# A minibinder for a WXG100 family protein

The target is a WXG100 family type VII secretion target from Pseudogracilibacillus auburnensis.

Target sequence: MDVIIDSKKLAEAKQIASNIETSIKRTEMYCGTLVSTVASSSWKGKSRDAFLSYIEIIEGYHKDLTSAVQLQTQALNNLERYINEFSKDNRVSRIRNL

Starting binder: DDDDFIIEVSVEDDDDISLTARVLDREKKVYALFLSLNPGFPIPFLFDDEEDFIRIANALRDFLISYPELLKKLRRLLRLLSRDGGEAREEAQ

Every structure and effect described here is a model's prediction, plausible but untested by experiment.

## The long helix and the patch around target W43

The first step makes L60A, L70T and K73L, and this variant is predicted to be a far better binder than the starting design. All three positions lie on the binder's long helix. T70 gives up leucine's contacts with target I20 and I24 but hydrogen-bonds to target S23, taking over that role from K73, while L73 lies against target N19 and I20. A60 keeps target L34 and lets go of F51. The exchange of polar and greasy roles may suit this surface, though no single change can take the credit. This becomes the running best, on which further changes are made.

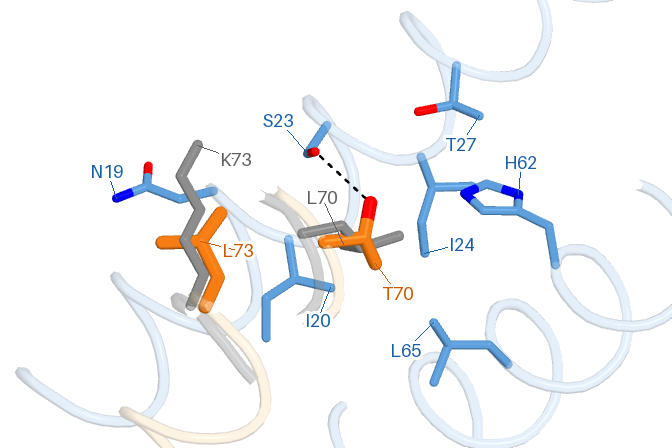
L70T and K73L near target N19, I20 and S23, with old side chains gray, new ones orange and target residues blue. Each close-up shows one of several predicted models, with close polar atoms joined by dashes; the text follows the consensus of the predictions, so the two can differ.

With F47L, R55K and I56M, predicted binding trails the running best badly. On the sheet, L47 still meets target W43. On the helix, K55 loses arginine's hydrogen bond to target S40, and M56 trades target F51 for T37. A flexible methionine may fill this hydrophobic patch less well than branched isoleucine. The changes are dropped.

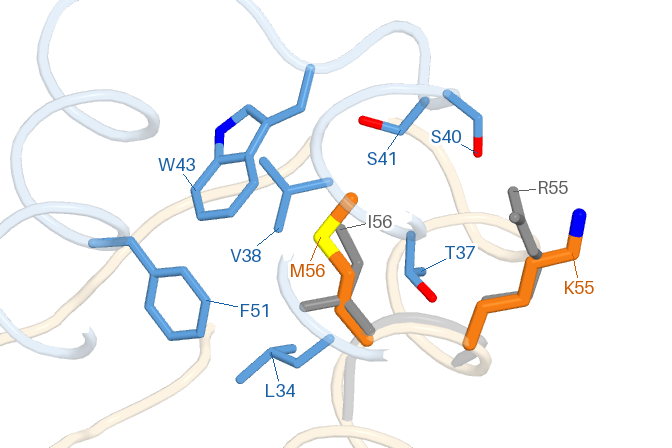
I56M and R55K beside target T37, V38, S40, W43 and F51.

Carrying I43V, F63Y and L77F, the binder is probably weaker than the running best, which stays. V43 still touches target Y54, and F77 reaches further, to target A17, Q72 and L76. But Y63 loses target I58, perhaps because its hydroxyl is awkward in a largely nonpolar site, and binder S66 loses its backbone hydrogen bond to target T27.

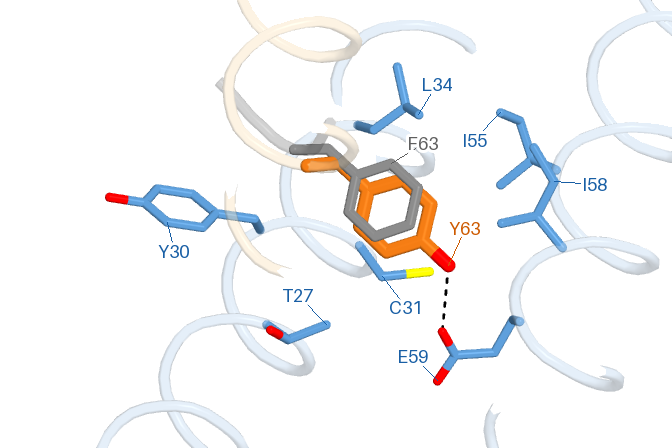
F63Y among target T27, Y30, C31, I55 and I58.

The P39L, F41P, R55E and I56V variant is modelled as about as good a binder as the running best, and is not adopted. Neither loop position, 39 or 41, holds the target before or after. V56, branched like isoleucine, keeps target V38, W43 and F51. E55 loses the bond to target S40, which therefore looks dispensable, although a new bond from binder D52 to the target W43 backbone may compensate.

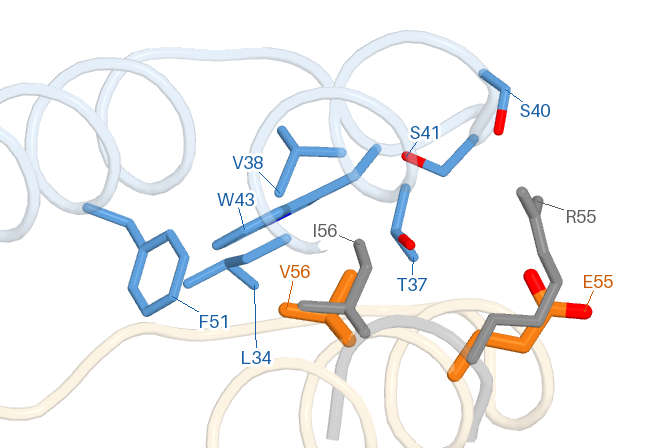
I56V and R55E beside target T37, V38, S40, W43 and F51.

## The sheet edge and the stretch along target I16

With L37I, R55M, D62E and Y67A, computed binding falls behind the running best, so these are set aside. In its loop, I37 retains target Y54 and I58, and E62 retains target Y30. M55 cannot bond to target S40, and A67 only grazes target H62, where tyrosine rested. Losing that ring is one plausible cost.

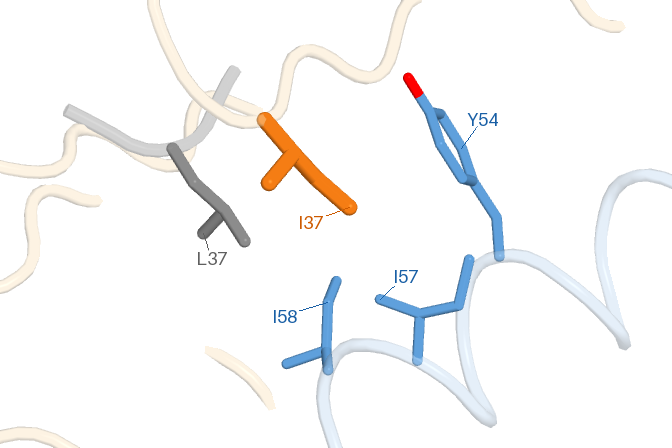
L37I next to target Y54, I57 and I58.

Given A59T, L77I and E91W, the binder is likely weaker than the running best, which stands. T59 adds target T37, and W91 in the tail finds target V3. I77 exchanges target A13 and I20 for A17 and Q72, suggesting that its branch near the backbone fits this helical site less well than leucine.

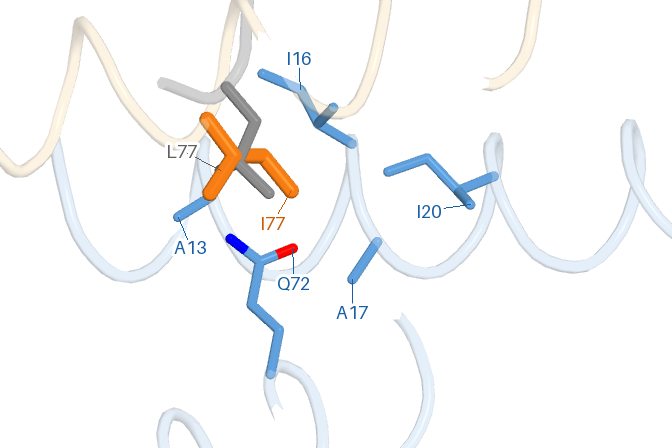
L77I among target A13, I16, A17, I20 and Q72.

The L33A, L64M, L77V and A88I variant is predicted to be a much worse binder than the running best and is discarded. A33 on the sheet no longer reaches target F51, and V77 loses target A13. M64 and I88 shed minor contacts, and binder T70 loses its backbone bond to target S23. Shortening leucines at separate sites probably loosens the fit.

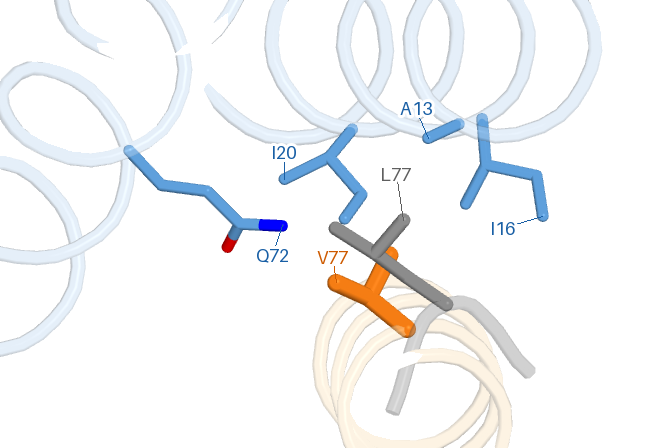
L77V near target A13, I16 and I20.

With L35K, F47I, R55N and L71F, modelled binding lags far behind the running best, and nothing is kept. K35 leaves target Y54, and neighbouring binder L37 loses target Y54 and I58, so a charge seems ill suited to this hydrophobic edge. I47 still meets target W43, but N55 scarcely reaches target T37 and F71 loses target L65.

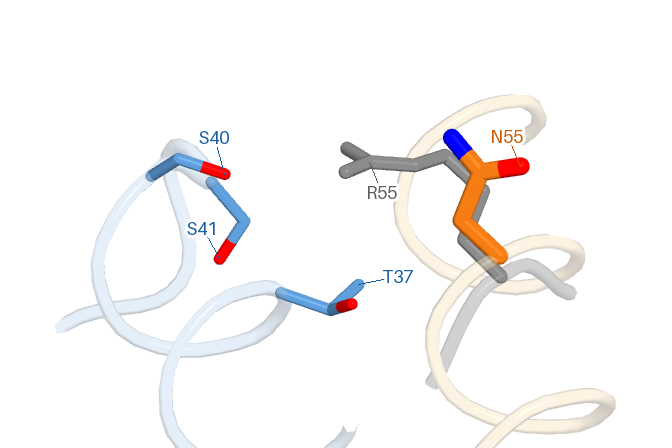
R55N near target T37, S40 and S41.

Carrying L37V, I43A, L80V and D84E, the binder is probably no different in strength from the running best, which remains. V37 keeps its partners and adds a backbone bond to target Y54, which A43 no longer touches. V80 loses target A13, and E84 loses the salt bridge to target K9. These peripheral contacts appear to matter little.

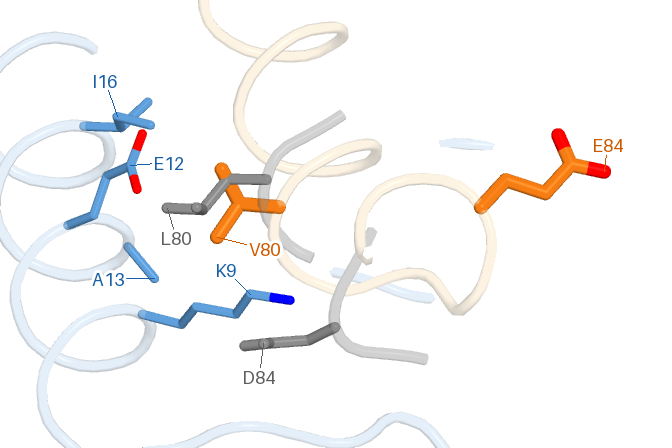
L80V and D84E near target K9, E12 and A13, with the old binder laid onto the new pose.

## Around target Y30, F51 and Y54

The L35F, F63L and L73Y variant is expected to be a worse binder than the running best and is not retained. F35 adds target F51 and I55, and Y73 keeps target N19 and I20. L63, however, holds only target Y30 and C31, losing T27, I55 and I58. Leucine seems too small to span the site that phenylalanine fills.

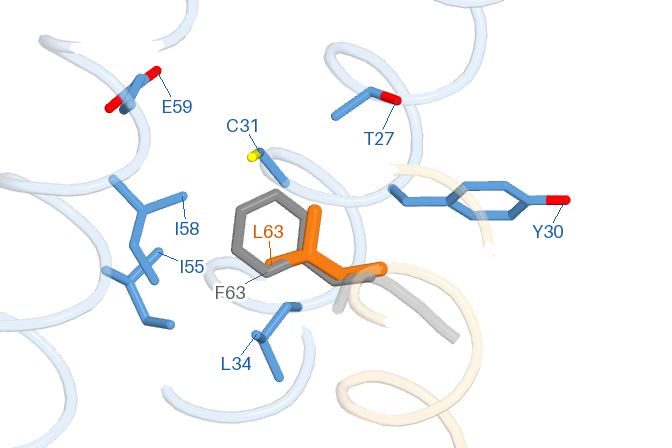
F63L among target T27, Y30, C31, I55 and I58.

With I43F, L64Y, S66Y and L77F, predicted binding falls short of the running best, which is unchanged. F43 loses target Y54, and Y64 merely brushes it. Y66 lies against target R26 and Y30 but abandons T27, while F77 trades target A13 for A17, V69 and Q72. The added bulk may shift the helix, since binder T70 also loses its backbone bond to target S23.

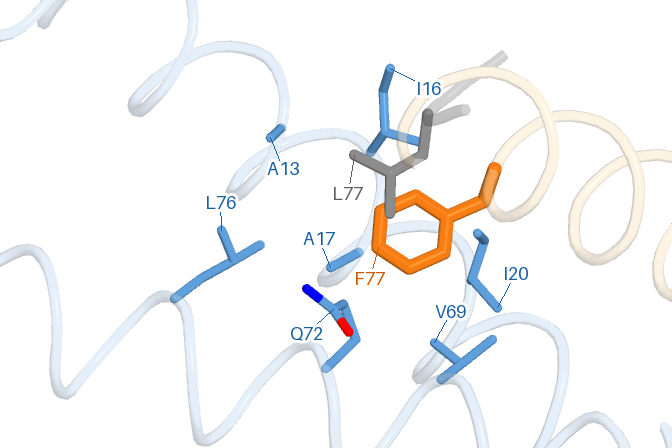
L77F among target I16, A17, I20, V69 and Q72.

Bearing L33A, F63E and L74F, the binder is probably far weaker than the running best, and it too is dropped. The model cannot place it reliably, so its contacts are unknown. Putting a carboxylate in F63's hydrophobic site is a likely problem, but the changes also remove the leucines that met target F51 and I20.

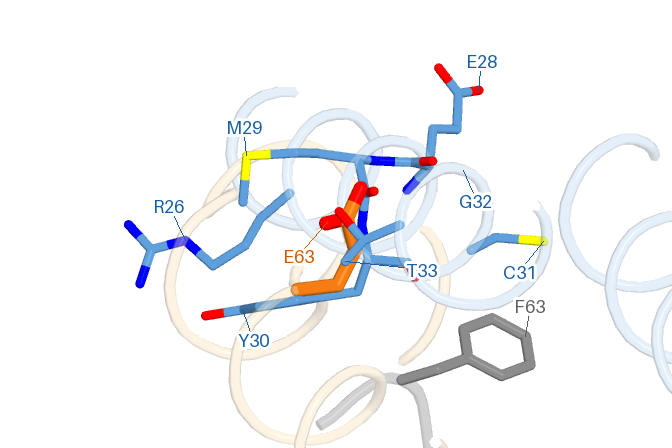
F63E near target Y30 and C31, with the variant laid onto the earlier design's pose.

The F45L, L80I and L81A variant is computed to be a worse binder than the running best, which holds. On the sheet, L45 keeps target W43 and F51 but swaps A50 for S47, and binder I43 loses target Y54. A flat ring may suit this aromatic cluster better. I80 loses target A13, while position 81 was marginal already.

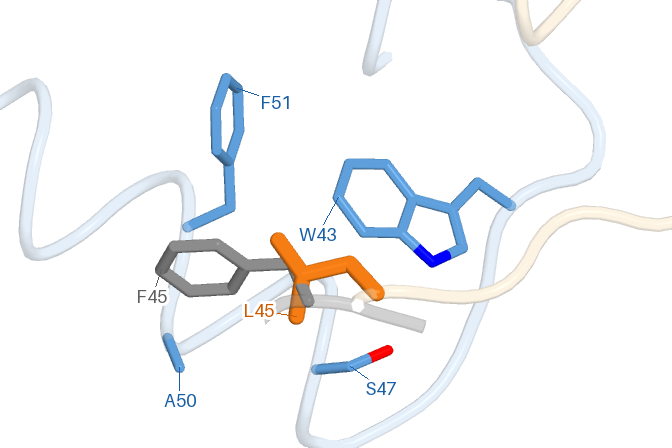
F45L beside target W43, S47, A50 and F51.

With F45Y, L80Y and D84A, binding is predicted to trail the running best, so these go no further. Y45 keeps phenylalanine's partners. Y80 leaves target K9 and A13 for I16 and a hydrogen bond to E12, and A84 has no salt bridge. Since that bridge was lost harmlessly before, the contacts offer no clear explanation.

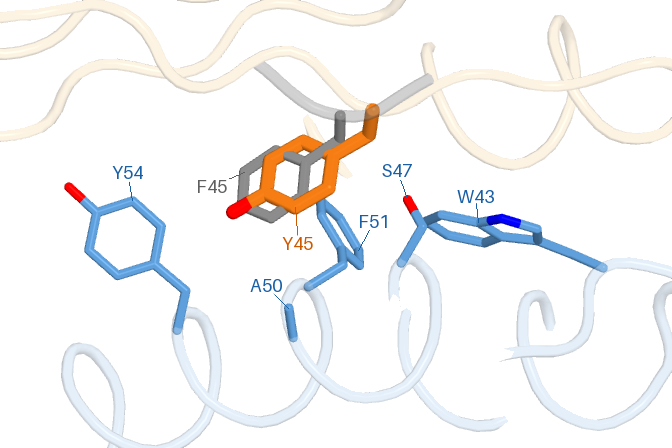
F45Y beside target W43, A50, F51 and Y54.

## The helix from target L34 to K9

Carrying L33A, L77F, R83E and D84Q, the binder is probably weaker than the running best, which stays in place. A33 again loses target F51, and F77 moves off target A13 toward Q72 and L76. Beyond the helix, E83 makes no lasting contact and Q84 touches target K9 without a salt bridge. The phenylalanine's wider reach evidently does not offset the losses.

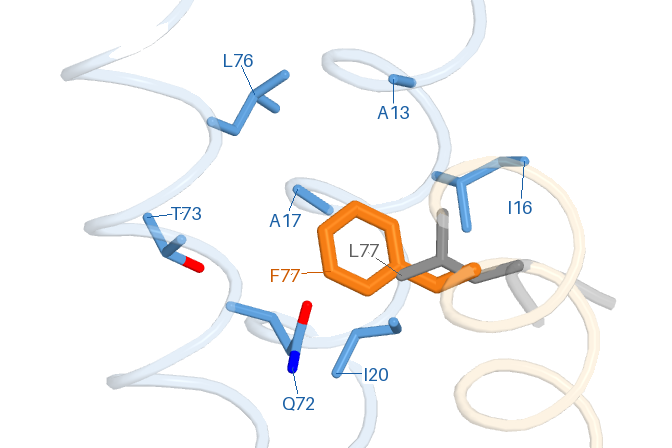
L77F among target I16, A17, I20, Q72 and L76.

The A59F, L73N and L78I variant is predicted to be a far worse binder than the running best and is set aside. F59 adds target T33 and T37, N73 loses target N19, and I78 loses a faint contact with target Q72. Binder R55's bond to target S40 and T70's backbone bond to target S23 also go. The ring may wedge the helices apart, and asparagine is probably a poor cover for target I20.

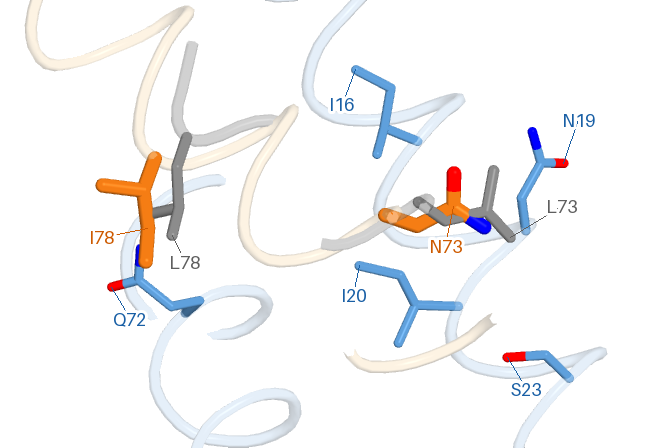
L73N and L78I near target N19, I20, S23 and Q72.

With F45A, S66G, L77S and L81Y, modelled binding is below that of the running best, so none is kept. A45 retains only target W43, and G66 hardly reaches target T27. S77 trades its hydrophobic contacts for a hydrogen bond to target Q72, while Y81 finds target L76. These gains probably cannot repay the lost packing, and glycine may also destabilize the helix.

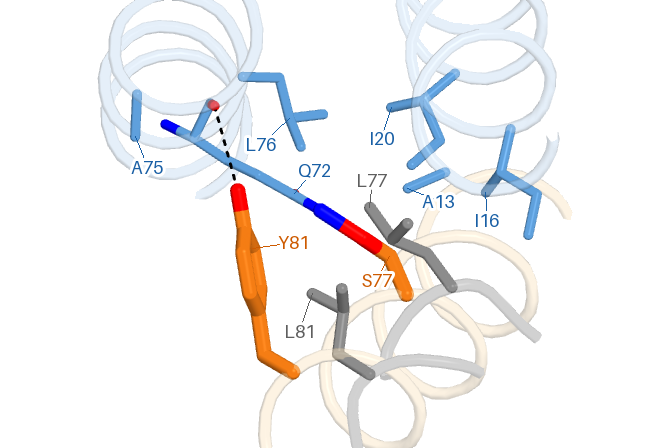
L77S and L81Y near target I16, I20, Q72 and L76.

Given F47L, S66A, L74R and L80V, the binder is probably stronger than the running best, and it takes its place. Helix-favoring A66 loses serine's side-chain bond to target T27 but keeps the backbone bond and the contact with target Y30. R74 leaves target I20 for L65 and V69, presumably using its long aliphatic stem, and binder T70 gains a hydrogen bond to target H62. L47 keeps target W43, and V80 keeps only target E12. Those two changes appeared earlier in variants that did not improve, which hints at A66 or R74 without isolating either.

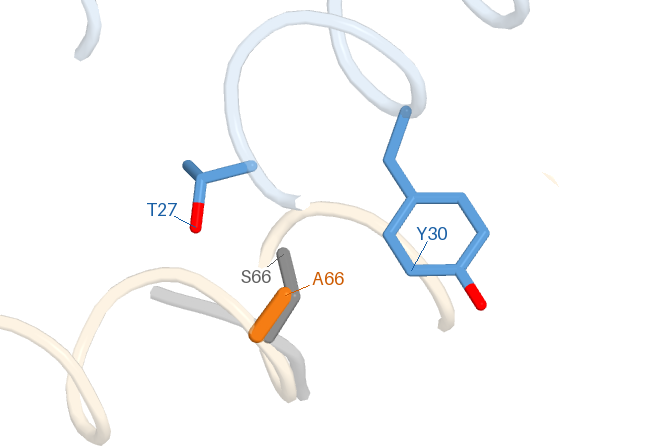
S66A beside target T27 and Y30.

## What the target wants

This last variant is the best overall, predicted to bind far better than the start. It combines L60A, L70T and K73L with F47L, S66A, L74R and L80V.

Final binder: DDDDFIIEVSVEDDDDISLTARVLDREKKVYALFLSLNPGFPIPFLLDDEEDFIRIANAARDFLIAYPETLKLRRRLLRVLSRDGGEAREEAQ

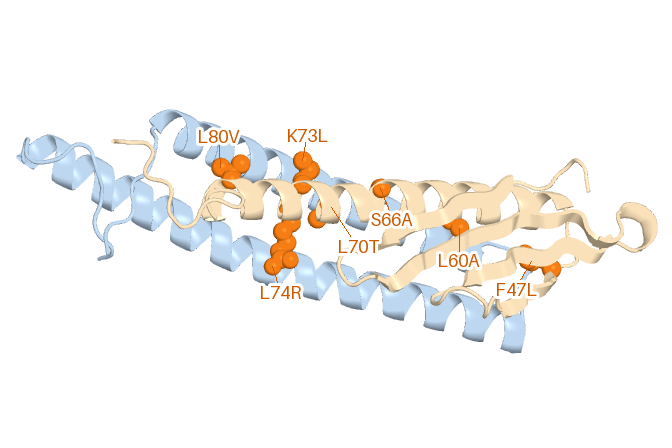
The whole final complex, with the target pale blue, the binder pale orange and side chains that differ from the start as orange spheres.

The predictions favor a long helix and an adjoining sheet covering the target's hydrophobic face, though positions were always changed in groups, so individual preferences are inferences. On the helix, they favor phenylalanine at 63 between target Y30 and I58, leucine at 77 against target A13, I16 and I20, and a branched aliphatic residue at 56 beside target W43. Alanine suits 59, 60 and 66. Threonine at 70 supplies hydrogen bonds to target S23 and H62, with leucine at 73 over target I20 and arginine at 74 along target L65 and V69. Binder D52 bonds to target S42, but was never varied.

On the sheet, the predictions favor L33, L35 and F45 against the target's aromatic W43, F51 and Y54, with an aliphatic residue at nearby 37. Leucine suffices at 47 and valine at 80, and the salt bridge to target K9 looks optional. They disfavor charges at 35 or 63, bulk at 59 or 66, shrinking 33 or 45, and every replacement tried at 63 and 77, even those that touch more of the target.